# Side-chain swaps in a nanobody designed against CutA

The starting design is a nanobody that rests its CDR2 loop on the strands of its target, the divalent-cation tolerance protein CutA from *Gimesia*. Every structure and outcome here is predicted, and none draws on a binding measurement.

Target sequence: MSIITTGHIFLKRPYEVANATALKQVLQEQGGELHGSSDERYWELIKHQLIITIKVQPITELLDQCQTELSLLGLAPDDVPEVITVEGLMESIDLCQSITDQLASSLAGVTGGAEHCH

Starting nanobody: EVQLVESGGGLVQPGGSLRLSCAASGFTFSVSPMGWFRQAPGQEREFVALILPYSGRADYEDSAKGRFTISRDNAKNTVYLQMNSLKPEDTGVYFCAAEDFLRGKYSNFDYWGQGTQVTVSS

This is the structural model for those sequences.
């Protein structure tokens, strides 16, 4: 299972209209094909044959996966109610990292901010 | 109750073909990522293929590219794996999986079938 690259963005506020709008805008600006679920919590981005998925989940669903990153950031789970997970196959590592960085930057300016770790 | 039931496995000679099916029920199939994994004796379960519900795009592990094709039929709630040019190293139990399998190496996937045996004997 080591064929997947993952980036996490930790949201300091619940996922709501401002965060959802900023997320969608970053994904739309990537180009390519973008497909989203009706609740805007799941996205498929296809660019140059590369597939990236983006999912928004409560931190409580990802505690085991995120403990090291939260520790490095000095964050407790109570500080970050929602997490955005950006995933792709290892062929897409550069694109996955670029999207993760752009999301973290864009969402840092939205109500409550966001954090990420590489 | 979610059920994933694989079928279509069997014994085949090298170079042969098999088509695996996975009948799904108990969840909204048409909005779920679907995948195939395999496990050889004494080995960890490994990713083979996935198909996305919204784009319909598929992706494959390297050794499957060009030989295997994943497809889905939302009307039948069924995902397929067409396996061509089979090799002895393809031998193993093949599992259908649904939802969240892209969460990767640190997550259990939500739903798994019981598996179907594929044996490629030289």
């Amino acid at each position: 299972m080591s064929i997947i690259t993952t980036g996490h963005i930790f949201l300091k506020r619940p996922y709501e209209v401002a965060n959802a709008t900023a997320l969608k805008q970053v994904l739309q600006e990537q180009g390519g094909e973008l497909h989203g679920s009706s609740d805007e919590r799941y996205w498929e981005l296809i660019k140059h044959q590369l597939i990236i998925t983006i999912k928004v989940q409560p931190i409580t669903e990802l505690l085991d996966q995120c403990q090291t990153e939260l520790s490095l950031l000095g964050l407790a789970p109570d500080d970050v109610p929602e997490v955005i997970t950006v995933e792709g196959l290892m062929e897409s590592i550069d694109l996955c990292q670029s999207i993760t960085d752009q999301l973290a930057s864009s969402l840092a300016g939205v109500t409550g901010g966001a954090e990420h770790c590489h | 109750e979610v059920q994933l039931v694989e079928s279509g496995g069997g014994l085949v000679q090298p170079g042969g073909s098999l088509r695996l099916s996975c009948a799904a029920s108990g969840f909204t199939f048409s909005v779920s990522p679907m995948g195939w994994f395999r496990q050889a004796p004494g080995q960890e379960r490994e990713f083979v293929a996935l198909i996305l519900p919204y784009s319909g795009r598929a992706d494959y592990e390297d050794s499957a590219k060009g030989r295997f094709t994943i497809s889905r039929d939302n009307a039948k709630n069924t995902v397929y794996l067409q396996m061509n040019s089979l090799k002895p190293e393809d031998t193993g139990v093949y599992f259908c999986a649904a939802e969240d399998f892209l969460r990767g190496k640190y997550s259990n996937f939500d739903y798994w079938g019981q598996g179907t045996q594929v044996t490629v004997s030289s």

Residues are numbered sequentially along each chain, without an antibody numbering scheme. In CDR2, Leu52, Tyr54 and Ser55 gather around the target's Glu44, while Arg57 lies against the target's Ile46. The nanobody's framework also makes contact, including a salt bridge from its Lys65 to CutA's Glu91. Each candidate is made from the running best, initially this design, and compared with it.

## Ser55Leu

Ser55 in CDR2 rests against the target's His35 and hydrogen-bonds to Glu44 through both backbone and side chain. With leucine here, the candidate underperforms in silico and has no reliable pose. Leucine lacks a hydroxyl, so a lost hydrogen bond is a likely cause.

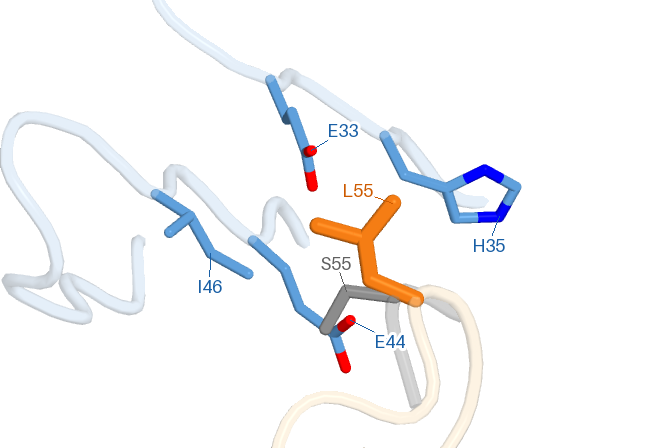
Ser55Leu, with the old side chain in gray, the new one in orange, and target residues Glu33, His35, Glu44 and Ile46 in blue. Only one of the repeated predictions is pictured each time, with dashes for its possible hydrogen bonds; the discussion ignores those that don't recur across predictions.

## Leu102Arg

Arginine replaces Leu102, a CDR3 residue with no steady target contact. The result is about level with the running best in silico, and the swap is dropped. Arg102 forms a salt bridge with CutA's Asp39, and neighboring Phe101 meets CutA's Arg41. An exposed charge pair may barely repay the cost of shedding its water.

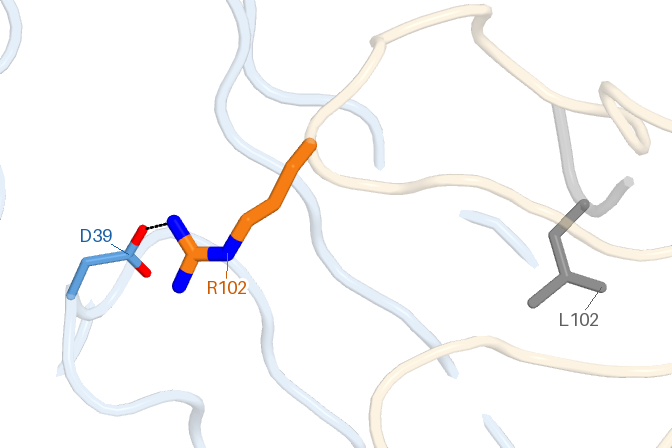
Leu102Arg near target Asp39, with the old binder laid onto the new pose.

## Arg57Leu

This swap puts leucine where CDR2's Arg57 leans on the target's Ile46. It underperforms in silico, and no dependable pose emerges. Leucine might seem a natural partner for isoleucine, but arginine's reach or charge probably matters too.

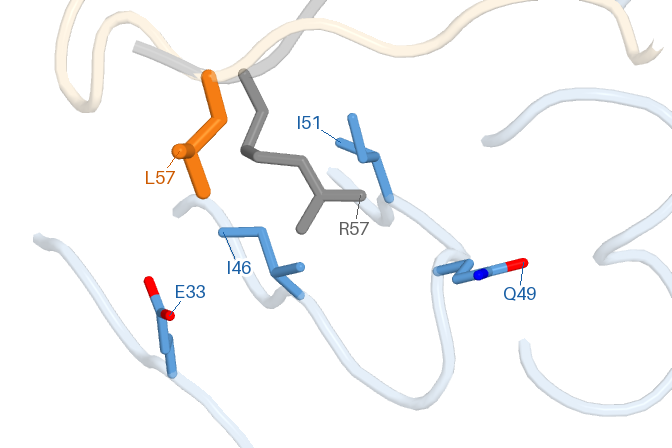
Arg57Leu among target residues Glu33, Ile46, Gln49 and Ile51.

## Pro53Asn

Pro53 in CDR2 only grazes the target's Tyr42 and Glu44. Asparagine in its place underperforms by a wide margin in silico, leaving the nanobody's placement uncertain. Proline restricts the backbone, so it may shape the loop even while touching little.

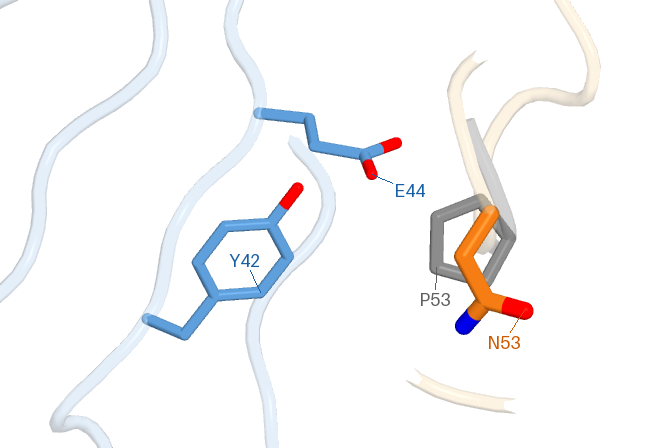
Pro53Asn beside target residues Tyr42 and Glu44.

## Asp100Gln

In CDR3, Asp100 makes no lasting contact with CutA and is exchanged for the longer, neutral glutamine. In silico, the candidate underperforms. It yields no trustworthy pose, and the contacts do not explain the loss.

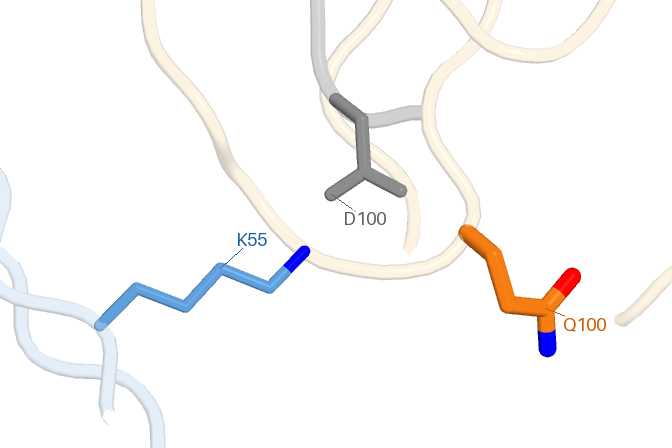
Asp100Gln near target Lys55, with the variant laid onto the earlier design's pose.

## Lys105Ser

Lys105, also in CDR3 and without a steady partner, becomes serine. This candidate outperforms the starting design in silico and becomes the running best.

The pose shifts: Ser105 hydrogen-bonds to the target's Glu87, and neighboring Tyr106 settles against the target's Ile4 and Thr53. A shorter side chain may let the loop lie closer to the strands. The shift also brings framework Asp59 near the like charge of CutA's Glu91, apparently a tolerable cost.

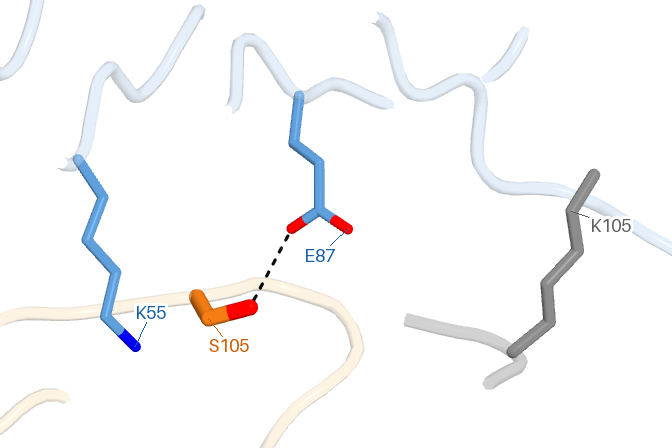
Lys105Ser near target Lys55 and Glu87, with the old binder laid onto the new pose.

## Ser55Ile

CDR2's Ser55, still touching the target's His35 and bonded to Glu44, now changes to isoleucine. The candidate underperforms heavily in silico and cannot be placed with confidence. As with leucine, the hydroxyl is gone, and a branch close to the backbone may add crowding.

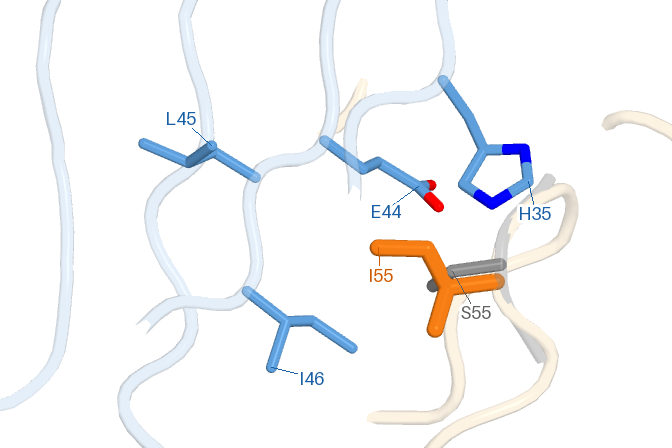
Ser55Ile among target residues His35, Glu44, Leu45 and Ile46.

## Phe101Tyr

This swap adds a hydroxyl to Phe101, a CDR3 residue with no consistent target contact. It outperforms the running best by a large margin in silico and is carried forward with Ser105.

Tyr101 hydrogen-bonds to the target's Ser37 and Asp39 and nestles against them and Tyr42. Further along CDR3, Leu102 meets CutA's Arg41 and Lys55, and the Gly104 backbone bonds to CutA's Gln57. Meanwhile, Tyr106 and Ser107 release the target's Leu89 and Glu87, respectively. The hydroxyl probably anchors the ring to a polar target loop, helping nearby residues fall into place.

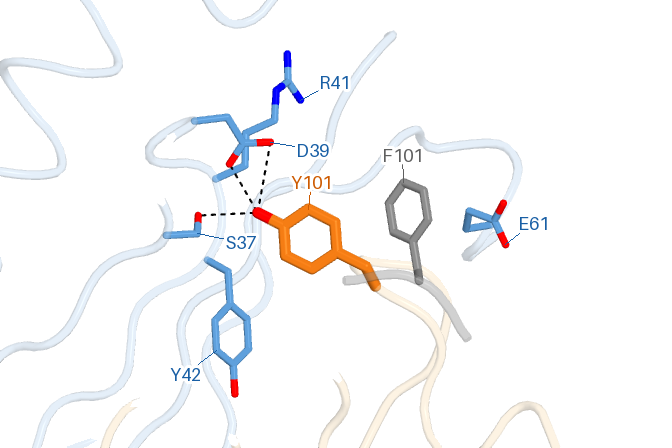
Phe101Tyr with target residues Ser37, Asp39, Arg41, Tyr42 and Glu61.

## Leu52His, Ser55Gly and Tyr101Thr

In CDR2, histidine replaces Leu52, which lies on the target's Glu44, Ile51 and Thr53, and glycine replaces Ser55, another partner of Glu44. In CDR3, threonine replaces Tyr101, which bonds to the target's Ser37 and Asp39. Together, the swaps underperform severely in silico, with no reliable pose. Lost packing and lost hydrogen bonds are both plausible causes, but the blame cannot be assigned to one swap.

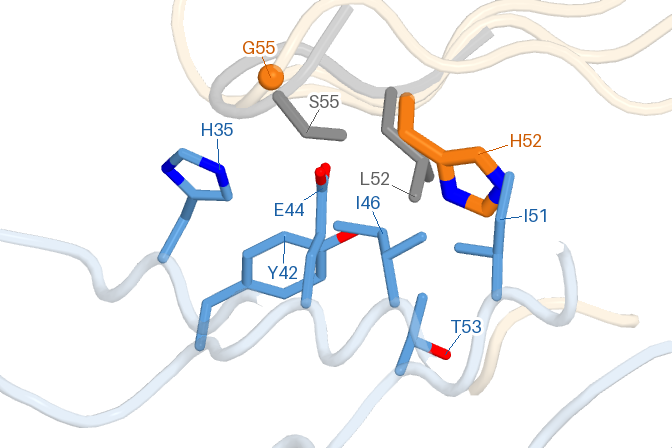
Leu52His and Ser55Gly with target residues including His35, Glu44, Ile51 and Thr53.

## Tyr54His

CDR2's Tyr54 lies against the target's Ser37, Tyr42 and Glu44, with a backbone hydrogen bond to Glu44. A histidine here greatly underperforms in silico.

His54 keeps the backbone bond and trades the Ser37 contact for the target's His35. Elsewhere, the nanobody's Pro53, Tyr101 and Leu102 each lose some packing. The smaller, more polar ring may suit this patch poorly and unsettle both loops.

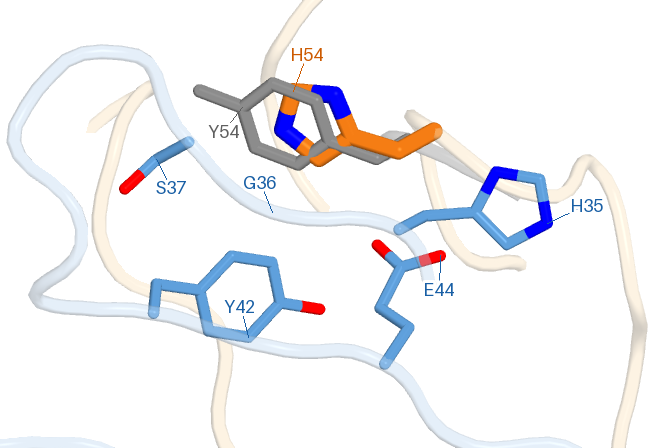
Tyr54His with target residues His35, Gly36, Ser37, Tyr42 and Glu44.

## Arg103Leu

Arg103 in CDR3 forms a salt bridge with Glu61 on a target helix and a backbone hydrogen bond to the target's Gln57. Swapping in leucine gives a candidate that underperforms in silico. Leu103 merely brushes those residues, and neighboring Leu102 leaves CutA's Lys55. The charge pair likely helps tether this stretch of the loop.

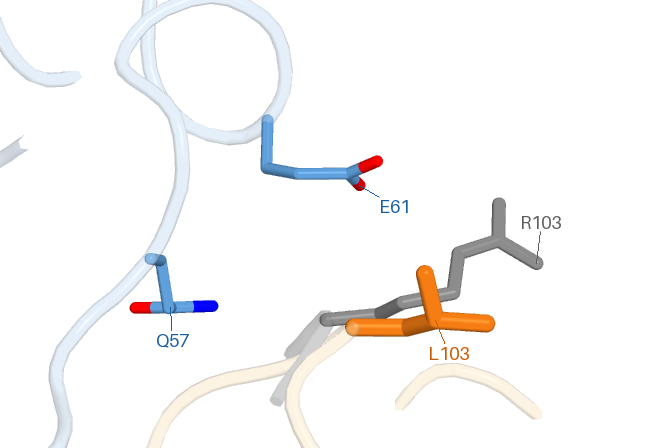
Arg103Leu beside target residues Gln57 and Glu61.

## Tyr106Lys

Lysine takes the place of CDR3's Tyr106, which covers the target's Ile4, Thr53, Glu87 and Gly88 and bonds to Glu87 through its backbone. In silico, it underperforms by a long way. Lys106 lies against CutA's His8 and Gln65 instead, and the nanobody's Tyr101 loses hold of CutA's Asp39. A flexible, charged chain seems a poor substitute for a broad ring on these strands.

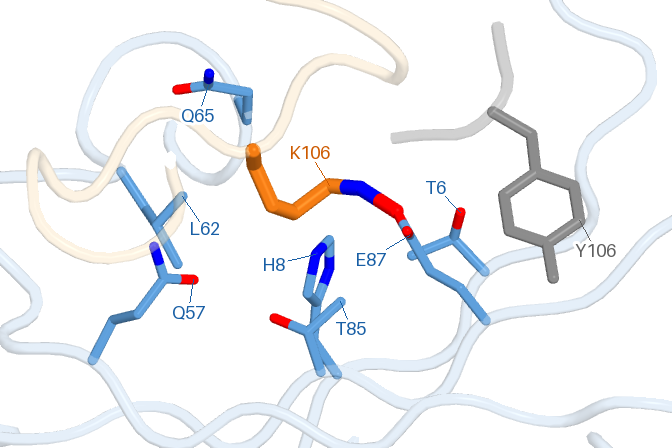
Tyr106Lys near target His8, Gln65 and Glu87, with the old binder laid onto the new pose.

## Pro53Asn with Tyr101 and Ser105

The asparagine swap returns on the current running best, where CDR2's Pro53 sits against the target's Tyr42. It again underperforms sharply in silico. Asn53 makes a backbone hydrogen bond to CutA's Glu44, and some contacts appear elsewhere, but the nanobody's Tyr101 loses its bond to CutA's Ser37. Both results fit the idea that proline maintains a useful loop shape.

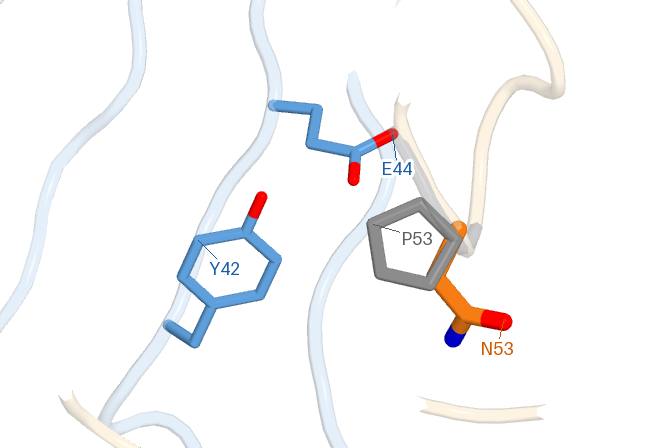
Pro53Asn with target residues Tyr42 and Glu44.

## Ser55Ala

Alanine removes just the hydroxyl from CDR2's Ser55, which touches the target's His35 and bonds to Glu44. The candidate underperforms in silico. Ala55 retains the packing and the backbone bond, losing only the side-chain bond to Glu44. This suggests that the hydroxyl itself matters, beyond any crowding from leucine or isoleucine.

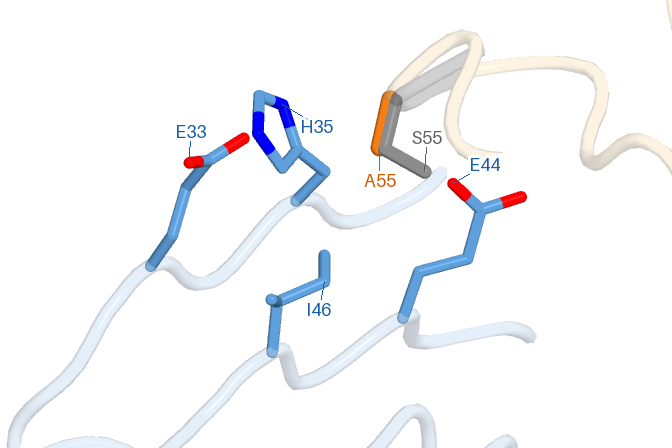
Ser55Ala among target residues Glu33, His35, Glu44 and Ile46.

## Ser105Lys

Ser105 in CDR3 now only skims the target's Lys55 and Glu87, and this swap restores the original lysine. The reversal underperforms dramatically in silico. Lys105 reaches CutA's Leu62 and Gln65, while the nanobody's Leu102 loses contact with CutA's Lys55. Since serine touches so little, its advantage probably lies in being small.

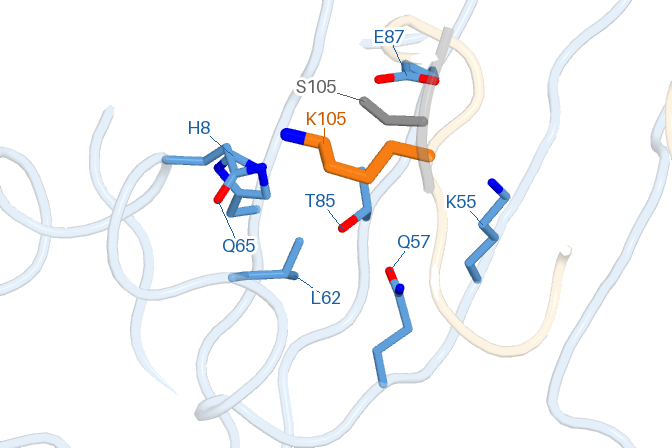
Ser105Lys with target residues including Lys55, Leu62, Gln65 and Glu87.

## Pro33Ile, Tyr54Leu and Ala58Gly

Isoleucine replaces CDR1's Pro33, which grazes the target's Tyr42. In CDR2, leucine replaces Tyr54, which lies on the target's Ser37, Tyr42 and Glu44, and glycine replaces Ala58, which brushes the target's Ile51. The combination outperforms in silico and becomes the running best.

Ile33 now presses against Tyr42. Leu54 contacts CutA's His35, Gly36, Tyr42 and Glu44 and keeps its backbone bond, while Gly58 remains marginal. The nanobody's Glu99 ends up near the like charge of CutA's Glu87. Better nonpolar packing around Tyr42 could explain the gain, though no swap can be credited alone.

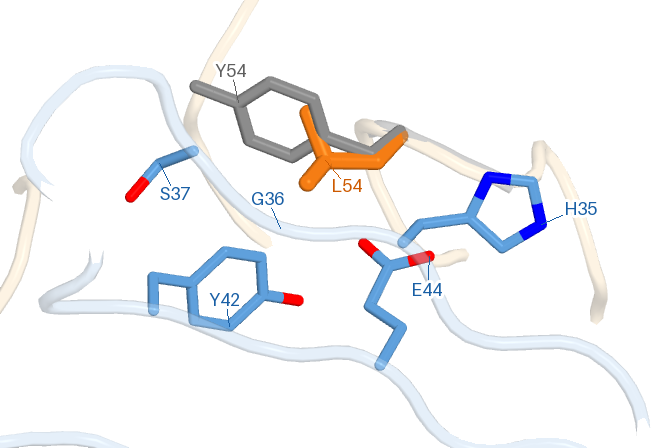
Tyr54Leu with target residues His35, Gly36, Ser37, Tyr42 and Glu44.

## Glu99Ile

CDR3's Glu99 has mixed surroundings: it forms a salt bridge with the target's Lys55 but sits near the target's Glu87. With uncharged isoleucine, the candidate underperforms in silico. Ile99 hardly reaches Lys55, and the nanobody's Ile33, Phe47 and Leu52 each lose packing. The salt bridge appears to be worth more than the repulsion costs.

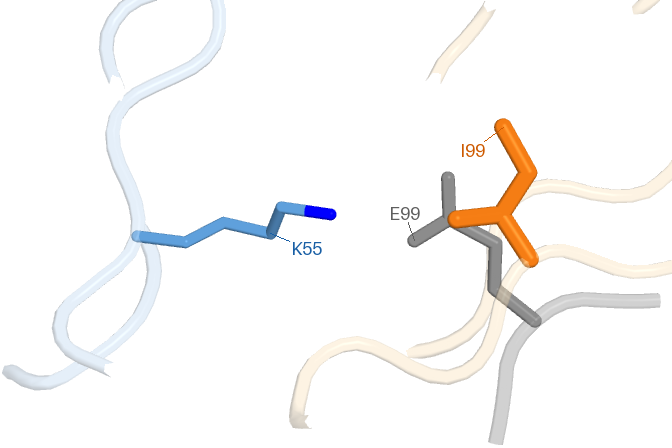
Glu99Ile beside target residue Lys55.

## Leu52Phe

Phenylalanine enlarges CDR2's Leu52, which rests on the target's Glu44, Ile51 and Thr53. This version underperforms in silico. The ring touches the same residues, but the nanobody's Ile33 leaves CutA's Tyr42, and Tyr101 loses its bond to CutA's Ser37. The extra bulk may nudge the other loops out of position.

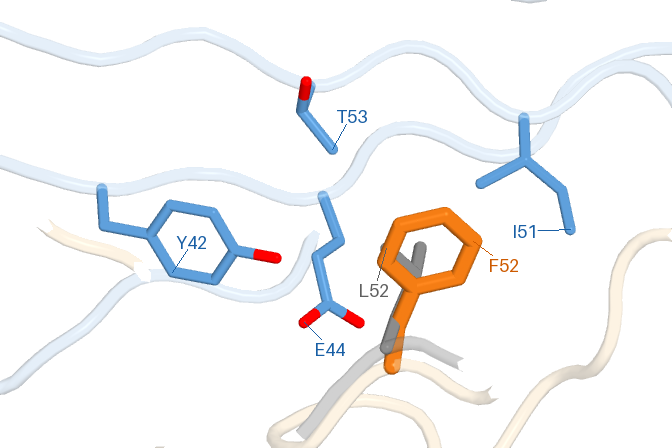
Leu52Phe among target residues Tyr42, Glu44, Ile51 and Thr53.

## Tyr106Gly

CDR3's Tyr106 still covers the target's Ile4, Thr53, Glu87 and Gly88, with hydrogen bonds to Thr53 and Glu87. Changed to glycine, it underperforms by a large margin in silico. Gly106 scarcely meets Glu87, the pose shifts, and the nanobody's Phe47 and Leu52 lose packing. Hydrogen bonds gained elsewhere do not appear to compensate, suggesting that the ring helps seat the whole nanobody.

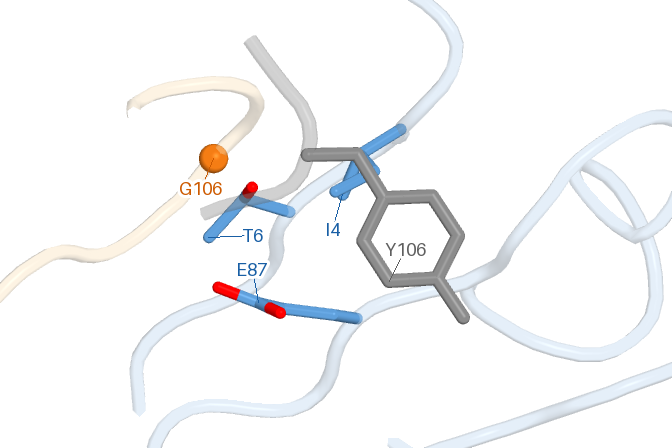
Tyr106Gly near target Ile4, Thr6 and Glu87, with the old binder laid onto the new pose.

## The resulting design

The overall best carries Pro33Ile, Tyr54Leu, Ala58Gly, Phe101Tyr and Lys105Ser. It far outperforms the starting design in silico, and its interface is predicted with confidence.

Final nanobody: EVQLVESGGGLVQPGGSLRLSCAASGFTFSVSIMGWFRQAPGQEREFVALILPLSGRGDYEDSAKGRFTISRDNAKNTVYLQMNSLKPEDTGVYFCAAEDYLRGSYSNFDYWGQGTQVTVSS

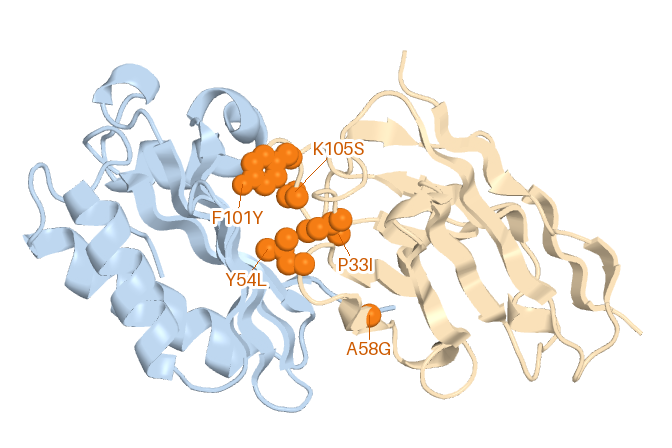
The whole final complex, with CutA in pale blue, the nanobody in pale orange and the side chains that differ from the start as orange spheres.

## What CutA wants from a binder

The predictions favor a binder that holds the target's strands with both CDR2 and CDR3. Around CutA's Glu44, they favor a medium-sized nonpolar residue at binder position 52, proline at 53 and serine's small hydroxyl side chain at 55. Arg57 adds packing against the target's Ile46 and, in the final model, a salt bridge with Glu33. Nonpolar Ile33 and Leu54 flank the target's Tyr42, though they are supported only as a set with Gly58.

In CDR3, the predictions favor tyrosine at 101, for hydrogen bonds to CutA's Ser37 and Asp39, and at 106, for a broad ring over CutA's Ile4 and Thr53. They also favor a small residue at 105, an acidic one at 99 facing CutA's Lys55, and a basic one at 103 facing CutA's Glu61.

The changes they disfavor include extra bulk at binder position 52, asparagine at 53, histidine at 54, losing the hydroxyl at 55, lysine at 105 and removing the ring at 106. Nonpolar replacements for the charged residues at 57, 99 and 103 also fare poorly. Several candidates gain a local contact while disturbing others, so each swap is best judged across the whole predicted interface.